Nanobody replacements at the surface of an Enterobacterales response regulator

The nanobody covered a largely helical, mostly hydrophobic surface in the C-terminal part of its target, a response regulator transcription factor from Enterobacterales. All structures and outcomes were computed rather than measured, so changes in binding reflect only how a predictive model rated each interface.

Target sequence: MNKPKQKNKLRLGVSDESPFIFYSIQNILVKEFSELDIISYPVEADHLLSVIREDMPDILITDFCFNFERNDVNGVKKIEQIHKKNPDLKTIIFTAQNSQAILKSILQIPVNAIVHKRDDIRDLVKAFNWVCSSNTGIYYSEQMKNLMLSAPADPAQTLLSPSEVEVIRLFAIGYSLMEIAKARKRSISTVATQKYNAMRKLQLQSNTDLIKYVFAQELI

Starting nanobody: QWQLVESGGGLVQAGGSLRLSCTASGFTFSTATMGWYRQTAGNEREWVAFIVPTGVIVYADSVKGRFTISRDNAKNTVYLQMNSLKPEDTAVYYCAAIRLVSGTLRKYWGQGTPVTVSS

Computed backbone of the complex, before any changes:
Amino acid sequence: MNKPKQKNKLRLGVSDESPFIFYSIQNILVKEFSELDIISYPVEADHLLSVIREDMPDILITDFCFNFERNDVNGVKKIEQIHKKNPDLKTIIFTAQNSQAILKSILQIPVNAIVHKRDDIRDLVKAFNWVCSSNTGIYYSEQMKNLMLSAPADPAQTLLSPSEVEVIRLFAIGYSLMEIAKARKRSISTVATQKYNAMRKLQLQSNTDLIKYVFAQELI
Amino acid sequence: QWQLVESGGGLVQAGGSLRLSCTASGFTFSTATMGWYRQTAGNEREWVAFIVPTGVIVYADSVKGRFTISRDNAKNTVYLQMNSLKPEDTAVYYCAAIRLVSGTLRKYWGQGTPVTVSS
Repeated sequence: MNKPKQKNKLRLGVSDESPFIFYSIQNILVKEFSELDIISYPVEADHLLSVIREDMPDILITDFCFNFERNDVNGVKKIEQIHKKNPDLKTIIFTAQNSQAILKSILQIPVNAIVHKRDDIRDLVKAFNWVCSSNTGIYYSEQMKNLMLSAPADPAQTLLSPSEVEVIRLFAIGYSLMEIAKARKRSISTVATQKYNAMRKLQLQSNTDLIKYVFAQELI
Repeated sequence: QWQLVESGGGLVQAGGSLRLSCTASGFTFSTATMGWYRQTAGNEREWVAFIVPTGVIVYADSVKGRFTISRDNAKNTVYLQMNSLKPEDTAVYYCAAIRLVSGTLRKYWGQGTPVTVSS
């Protein structure tokens, strides 16, 4: 043995519910980085934190995760909890989320990159390089840059409240405003206002678009 | 006591078709949102399609254009017509019902019906 070489494998955790996302990440990043260990991590925040405590990655790729049992109606608390428990963990947000309010709500968390799932997968390679190079600031993929750095289309756009989310969830599975009002022990006018405010905040123009949003974002 | 019973799974060649059925009892079917999930080995369940009592239908991107969900309220049955099947569609398919019960959204699952798509 002429000389010992100490190899430092980078450990990449991937927390995403889709096996296609995991395999896509593995395929592209292994080709670009010779000493990379890629590990599939749980999606649900409590399980994820448990696994991270026992098997800490160098970099975590994660998405938002709605959790109604923990009142995480915007999917942000997972990311907050990860950083709170692991303040030095480098994170890449890899998401199909298009809501400026939800995306901007994580800017108070020192995430390292935000990459949109509809962007070219090579943006993920660039984000990974950015994070590995210990750059300051946040890397944004192309479409994400447009979403995050532009002014809001509606200045009144804010996060959805728990009540607004519950109203649109019930509406999406077929309940009338009267039925929702009865179930929630509120007036019909209160429920109508909550639905209207949710649609305005989400910039949705029709009931059909609202229903599609609820299912596409897995709010059910 | 409620029940969801799936049927119609089996082995089919890639490019083929299969029709799943799910018959419900023990709750008012016509007011429930009905849908299908699927689960491959070692992965979490993923949604496939939903049909709301008002007639609105939503599909996951991976099946849109190939799968069709429908319901027959007279028979308390929801169907999933699966066309142009791919090996990637191999999974256990679960019927689901979503209802508001005592102010809480509840999701009910069938036992699942396996579908295998051979290349």

Residues were numbered sequentially along each chain, not by an antibody scheme. The covered surface came mainly from two target segments, Arg169 to Tyr175 and Ile211 to Ile220, and all three CDR loops of the binder reached it. Each mutant was compared with its parent, the best design up to that point.

1. T33L and V56W were made together. In CDR1, Thr33 had rested against target Ile173 and hydrogen-bonded to its backbone, while Val56 in CDR2 had touched target Ile211. The mutant ranked lower than the parent and could not be placed reliably on the target. Leucine has no hydroxyl to keep the hydrogen bond, but the bulky tryptophan could equally have been responsible.

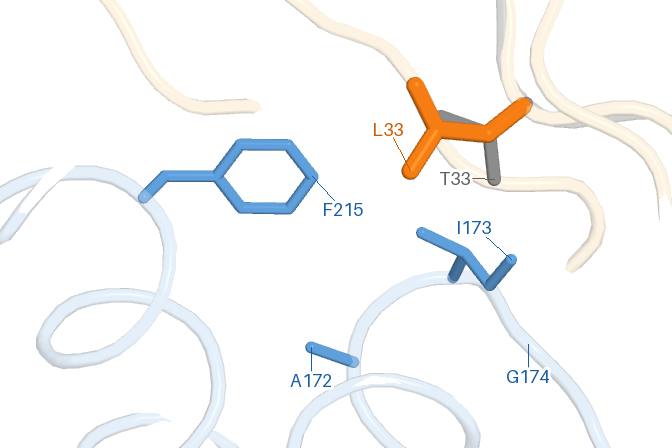
T33L overlaid on the parent's pose near target Ile173 and Phe215, with the old side chain gray, the new one orange and target residues blue. Only one of the repeated predictions is pictured each time, with dashes for its possible hydrogen bonds; the text goes by what most predictions agree on, which may be fewer bonds.

2. I98T replaced a CDR3 isoleucine that lay against target Ile173 and Ile220. Predicted binding was reduced, and no dependable complex emerged. A smaller, polar side chain probably suited the space between two target isoleucines poorly.

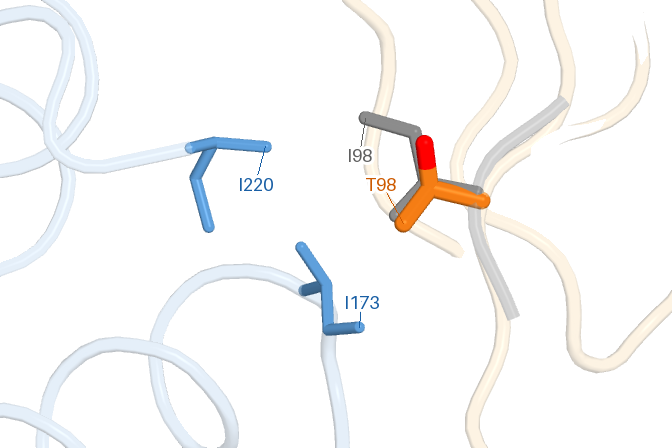
I98T on the parent's pose, beside target Ile173 and Ile220.

3. R99G removed a CDR3 side chain that only grazed target Tyr175. Predicted binding was essentially unchanged, and the parent was kept. Gly99 made no consistent contact, and the binder shifted, losing interactions that included the hydrogen bond from its Trp47 to target Glu218. The arginine appeared to contribute little.

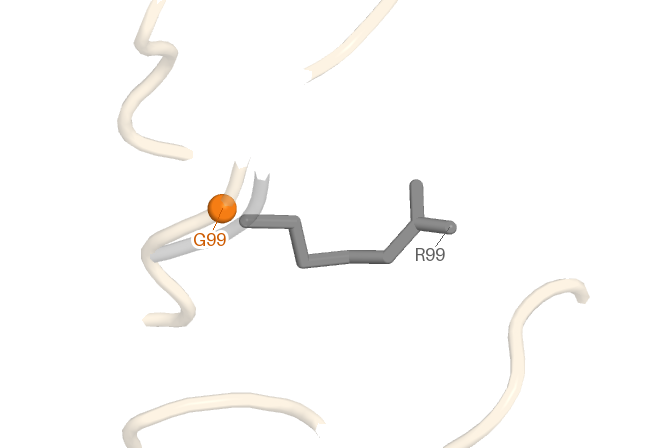
R99G with the parent overlaid on the mutant's pose and no target residue near enough to draw.

4. F50V and V52F in CDR2 were combined with R99F and K107F in CDR3. Phe50 and Val52 had both contacted target Phe215, with Val52 also reaching Ile173; Arg99 and Lys107 had brushed target Tyr175 and Ile220, respectively. Predicted affinity was lower. The binding mode was uncertain, so contacts could not explain the loss, although redistributing bulk around target Phe215 may have spoiled the fit.

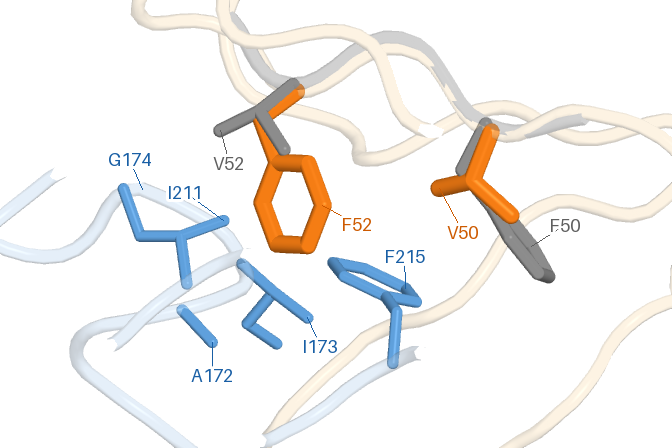
V52F and F50V on the parent's pose, near target Ile173, Ile211 and Phe215.

5. The next mutant carried T33D, V52I, V56P and L100I. Thr33 and the two valines had covered target Ile173, Ile211 and Phe215. In CDR3, Leu100 had lain against target Leu170 and Tyr175, hydrogen-bonding to the latter through its backbone. This mutant was expected to be a weaker binder, and its placement was unresolved. A charge beside a hydrophobic patch and a proline constraining CDR2 were both plausible causes.

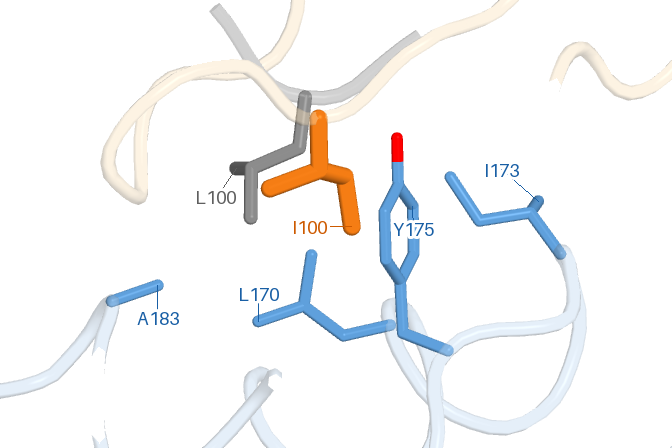
L100I on the parent's pose, among target Leu170, Ile173 and Tyr175.

6. T33F alone exchanged the threonine bonded to the backbone of target Ile173 for an aromatic residue. The mutant ranked lower, with no well-defined complex. Phenylalanine cannot form that bond and was probably too large for the site.

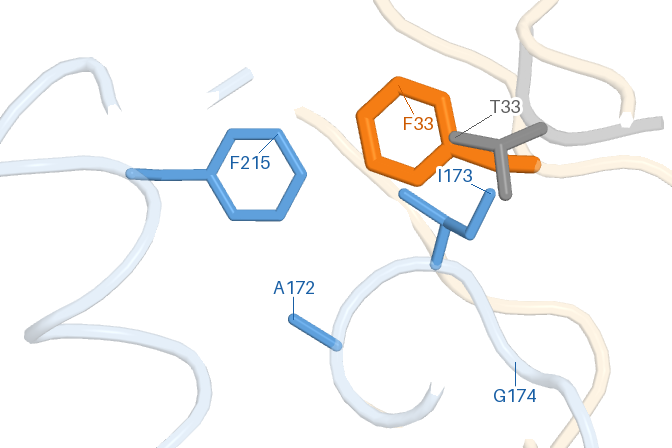
T33F beside target Ala172, Ile173, Gly174 and Phe215.

7. T33M was paired with K107I, altering the same contact with target Ile173 and a marginal one with target Ile220. Predicted binding was reduced, and the binder found no settled position. Methionine is flexible but also lacks the hydroxyl; its effect could not be separated from that of K107I.

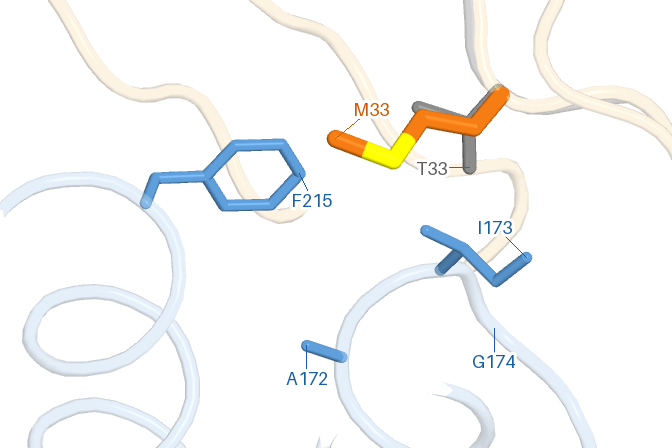
T33M on the parent's pose, near target Ile173 and Phe215.

8. T33N and R99Y replaced the threonine on target Ile173 and the arginine at the edge of target Tyr175. The pair ranked below the parent and gave no trustworthy pose. Asparagine can donate hydrogen bonds, so polarity alone may have been insufficient at position 33, although the tyrosine could also have interfered.

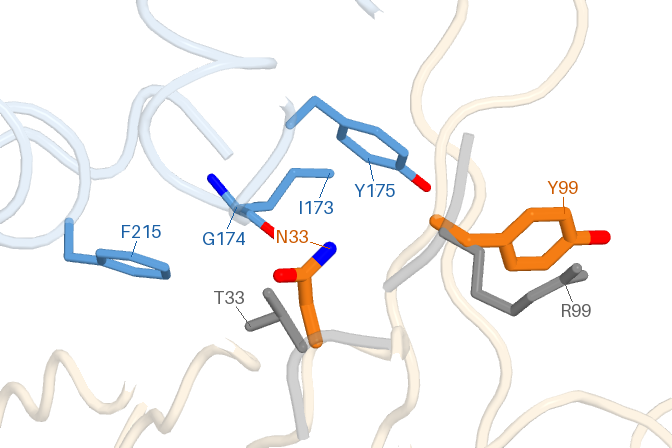
T33N and R99Y on the parent's pose, near target Ile173, Gly174 and Tyr175.

9. T33N was next combined with I98M, changing two residues that met target Ile173, the second of which also touched target Ile220. Predicted affinity was lower, and the new contacts could not be determined. Both original side chains branch close to the backbone, and that compact shape may have mattered.

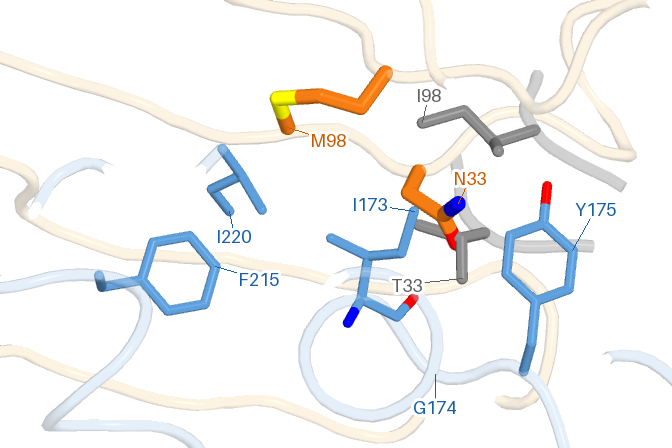
T33N and I98M with target Ile173, Phe215 and Ile220.

10. P53L replaced a CDR2 proline that made only glancing contact with target Ile173 and Gly174. Predicted binding was greatly improved, and this mutant became the parent. Leu53 lay across target Ile173, Gly174 and Tyr175 and formed a backbone-to-backbone hydrogen bond with Ile173. Proline lacks an amide hydrogen, so leucine probably helped by freeing the backbone as well as by adding hydrophobic surface. The binder also shifted: its framework Trp47 moved from target Glu218 to Phe215 and Ala216, and its Asn43 left target Pro19.

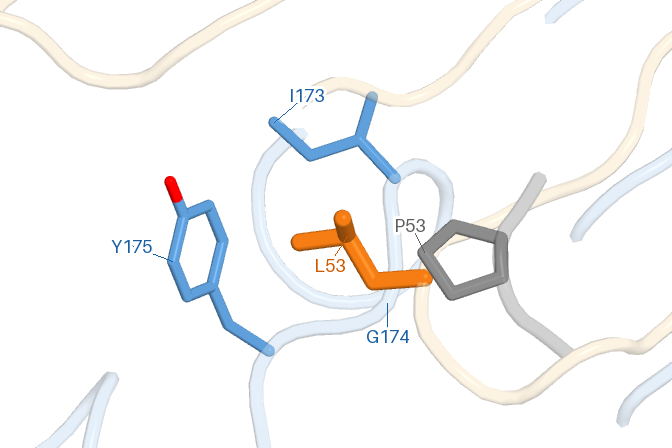
P53L beside target Ile173, Gly174 and Tyr175.

11. F50W, L53H, T54L and R99N were introduced together. Phe50 had contacted target Phe215, Leu53 the target stretch from Ile173 to Tyr175, and Thr54 target Gly174, while Arg99 had skimmed target Tyr175. The mutant ranked far lower and could not be positioned with confidence. A more polar histidine may have undone the leucine's contribution, though crowding at positions 50 and 54 was also possible.

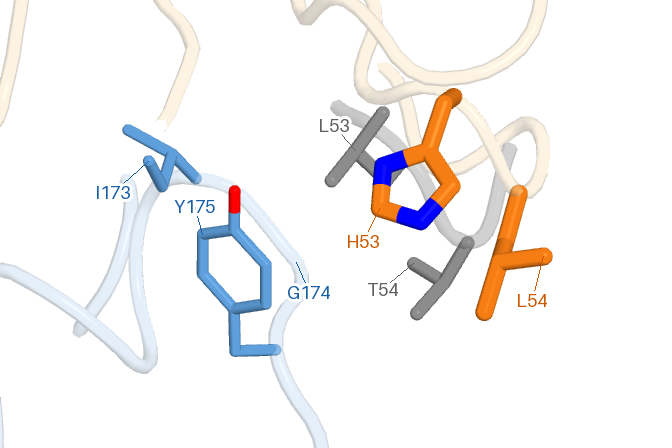
L53H and T54L on the parent's pose, near target Ile173, Gly174 and Tyr175.

12. F50I, V52L and L53I in CDR2 were joined by L105P in CDR3. On the target, Phe50 had met Phe215; Val52 had met Ile173, Gly174 and Ile211; Leu53 had spanned Ile173 to Tyr175; and Leu105 had covered Arg169, Leu170 and Ile173. Predicted affinity was higher, and all four replacements were carried forward. Leu52 additionally reached target Ala172, while Ile50 and Pro105 kept their predecessors' partners. In the shifted pose, Ile53 touched only target Gly174 and Tyr175, and the backbone hydrogen bonds from binder positions 53 and 100 were lost. A closer hydrophobic fit may have outweighed those losses, but no single replacement could be credited.

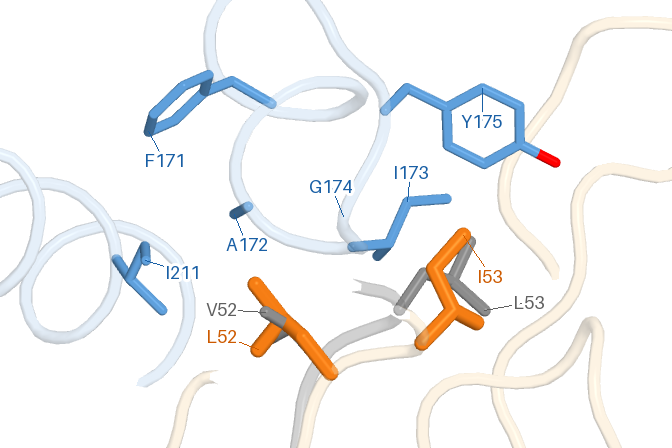
V52L and L53I near target Ala172 to Tyr175 and Ile211, with the parent overlaid on the mutant's pose.

13. This mutant combined V58T in CDR2 with L100T, G103M and R106L in CDR3. Val58 had rested on target Ile211 and Lys212, and Leu100 on target Leu170 and Tyr175; Gly103 had scarcely reached target Glu166, and Arg106 had no regular partner. It was expected to be a much weaker binder. Thr100 gained a hydrogen bond to target Tyr175, and Met103 reached target Phe68 and Tyr175. However, the new threonines gave up target Ile211 and Leu170, and a shift in pose loosened the packing of binder Thr33 and Ile53. The added contacts apparently did not make up for the lost hydrophobic ones.

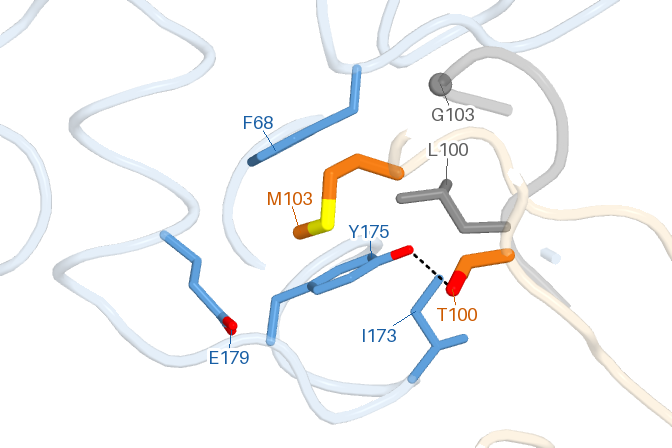
G103M and L100T near target Phe68 and Tyr175, with the parent overlaid on the mutant's pose.

14. I53F and Y59A both lay in CDR2, where Ile53 had contacted target Gly174 and Tyr175 and Tyr59 had lightly touched target Lys212. The mutant ranked higher and became the parent. Phe53 extended the contact to target Ile173, whereas Ala59 remained marginal. The broader ring was the likelier cause, although it was not tested alone. The accompanying shift also brought binder Lys64 near target Lys212, a potentially repulsive pairing.

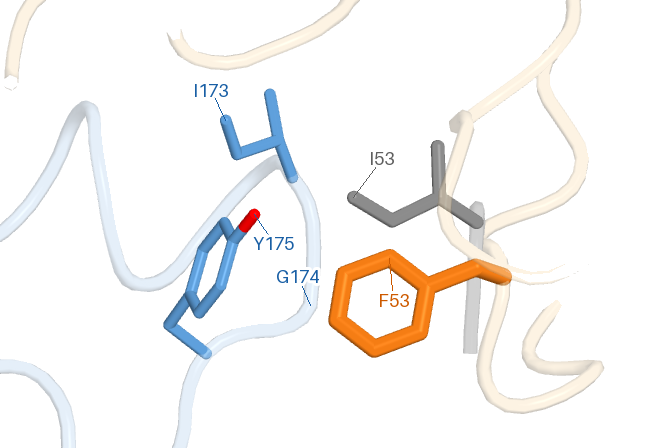
I53F with target Ile173, Gly174 and Tyr175.

15. F53S and K107L replaced the ring covering target Ile173 to Tyr175 and a lysine that by now lay against target Ile220 and hydrogen-bonded to its backbone. Predicted binding was sharply reduced. Ser53 made no lasting contact, and neighboring Leu52 and Thr54 lost target Ala172 and Gly174, respectively. Leu107 still touched target Ile220 but lacked the hydrogen bond. Serine was probably too small and polar to seat CDR2, though the missing bond may have added to the loss.

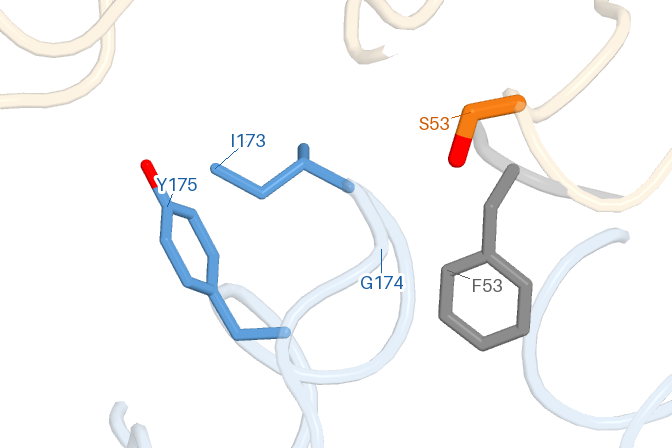
F53S near target Ile173, Gly174 and Tyr175.

16. T33I, I98L, L100D and T104V were tested as a set. Thr33 had bonded to target Ile173, Ile98 had sat among target Ile173, Phe215 and Ile220, Leu100 had covered target Leu170 and Tyr175, and Thr104 had grazed target Arg169. Predicted affinity was far lower, and no reliable arrangement was found. Aspartate on a hydrophobic patch and loss of the hydroxyl at position 33 were both reasonable explanations.

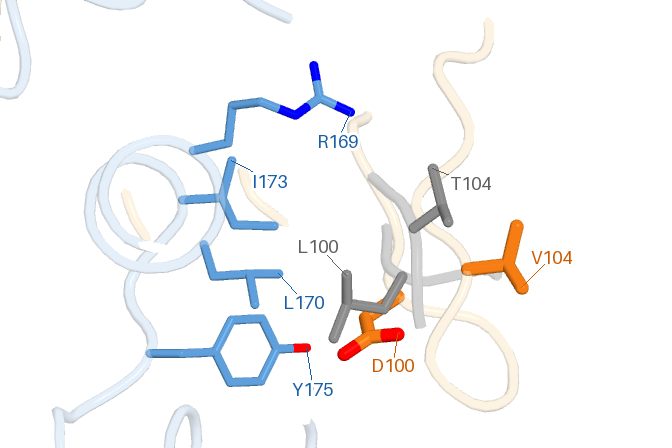
T104V and L100D on the parent's pose, near target Arg169, Leu170 and Tyr175.

17. T33Q alone lengthened the polar side chain that touched target Ile173 and bonded to its backbone. The mutant ranked far below the parent. Gln33 preserved both interactions, but binder Leu52 lost target Ala172, and binder Phe53 lost target Ile173 and Gly174. The longer side chain probably held CDR2 away from the surface, suggesting that size mattered even when the hydrogen bond survived.

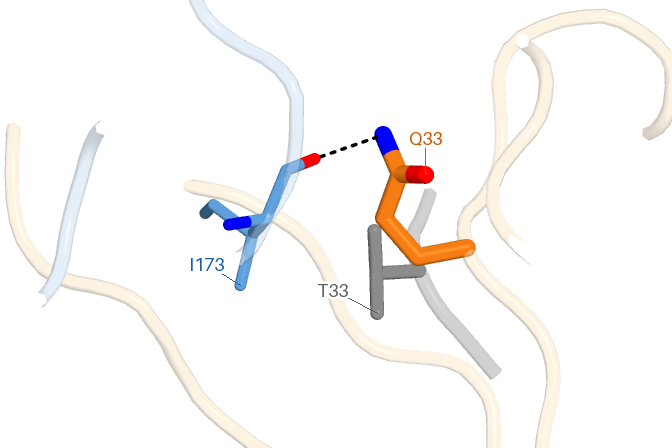
T33Q beside target Ile173.

The best design was mutant 14, which carried F50I, V52L, P53F, Y59A and L105P relative to the starting nanobody. It ranked far higher than the start, and its interface was predicted with confidence.

Final nanobody: QWQLVESGGGLVQAGGSLRLSCTASGFTFSTATMGWYRQTAGNEREWVAIILFTGVIVAADSVKGRFTISRDNAKNTVYLQMNSLKPEDTAVYYCAAIRLVSGTPRKYWGQGTPVTVSS

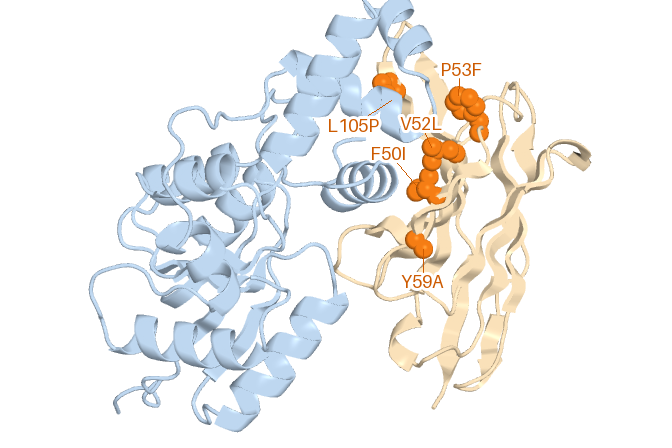
The whole final complex, with the target pale blue, the binder pale orange and side chains that differ from the start as orange spheres.

Overall, the predictions favored a binder that surrounded target Ile173 with hydrophobic side chains and reached its backbone with a compact threonine at position 33. The clearest gain came at binder position 53, where a large hydrophobic residue, leucine or phenylalanine, covered target Ile173 to Tyr175. Nonpolar residues at binder positions 50, 52, 58, 98, 100 and 105 extended the coverage across target Leu170, Ala172, Ile211, Phe215 and Ile220. At the rim, binder Lys107 hydrogen-bonded to target Ile220 and binder Asp61 formed a salt bridge with target Lys212, although neither interaction was tested separately.

The predictions disfavored every mutant that replaced Thr33, even one that kept its hydrogen bond. They also argued against small or polar residues at binder positions 53, 98 and 100, with only position 98 isolated in such a test. On this surface, close hydrophobic fit appeared to count for more than additional hydrogen bonds.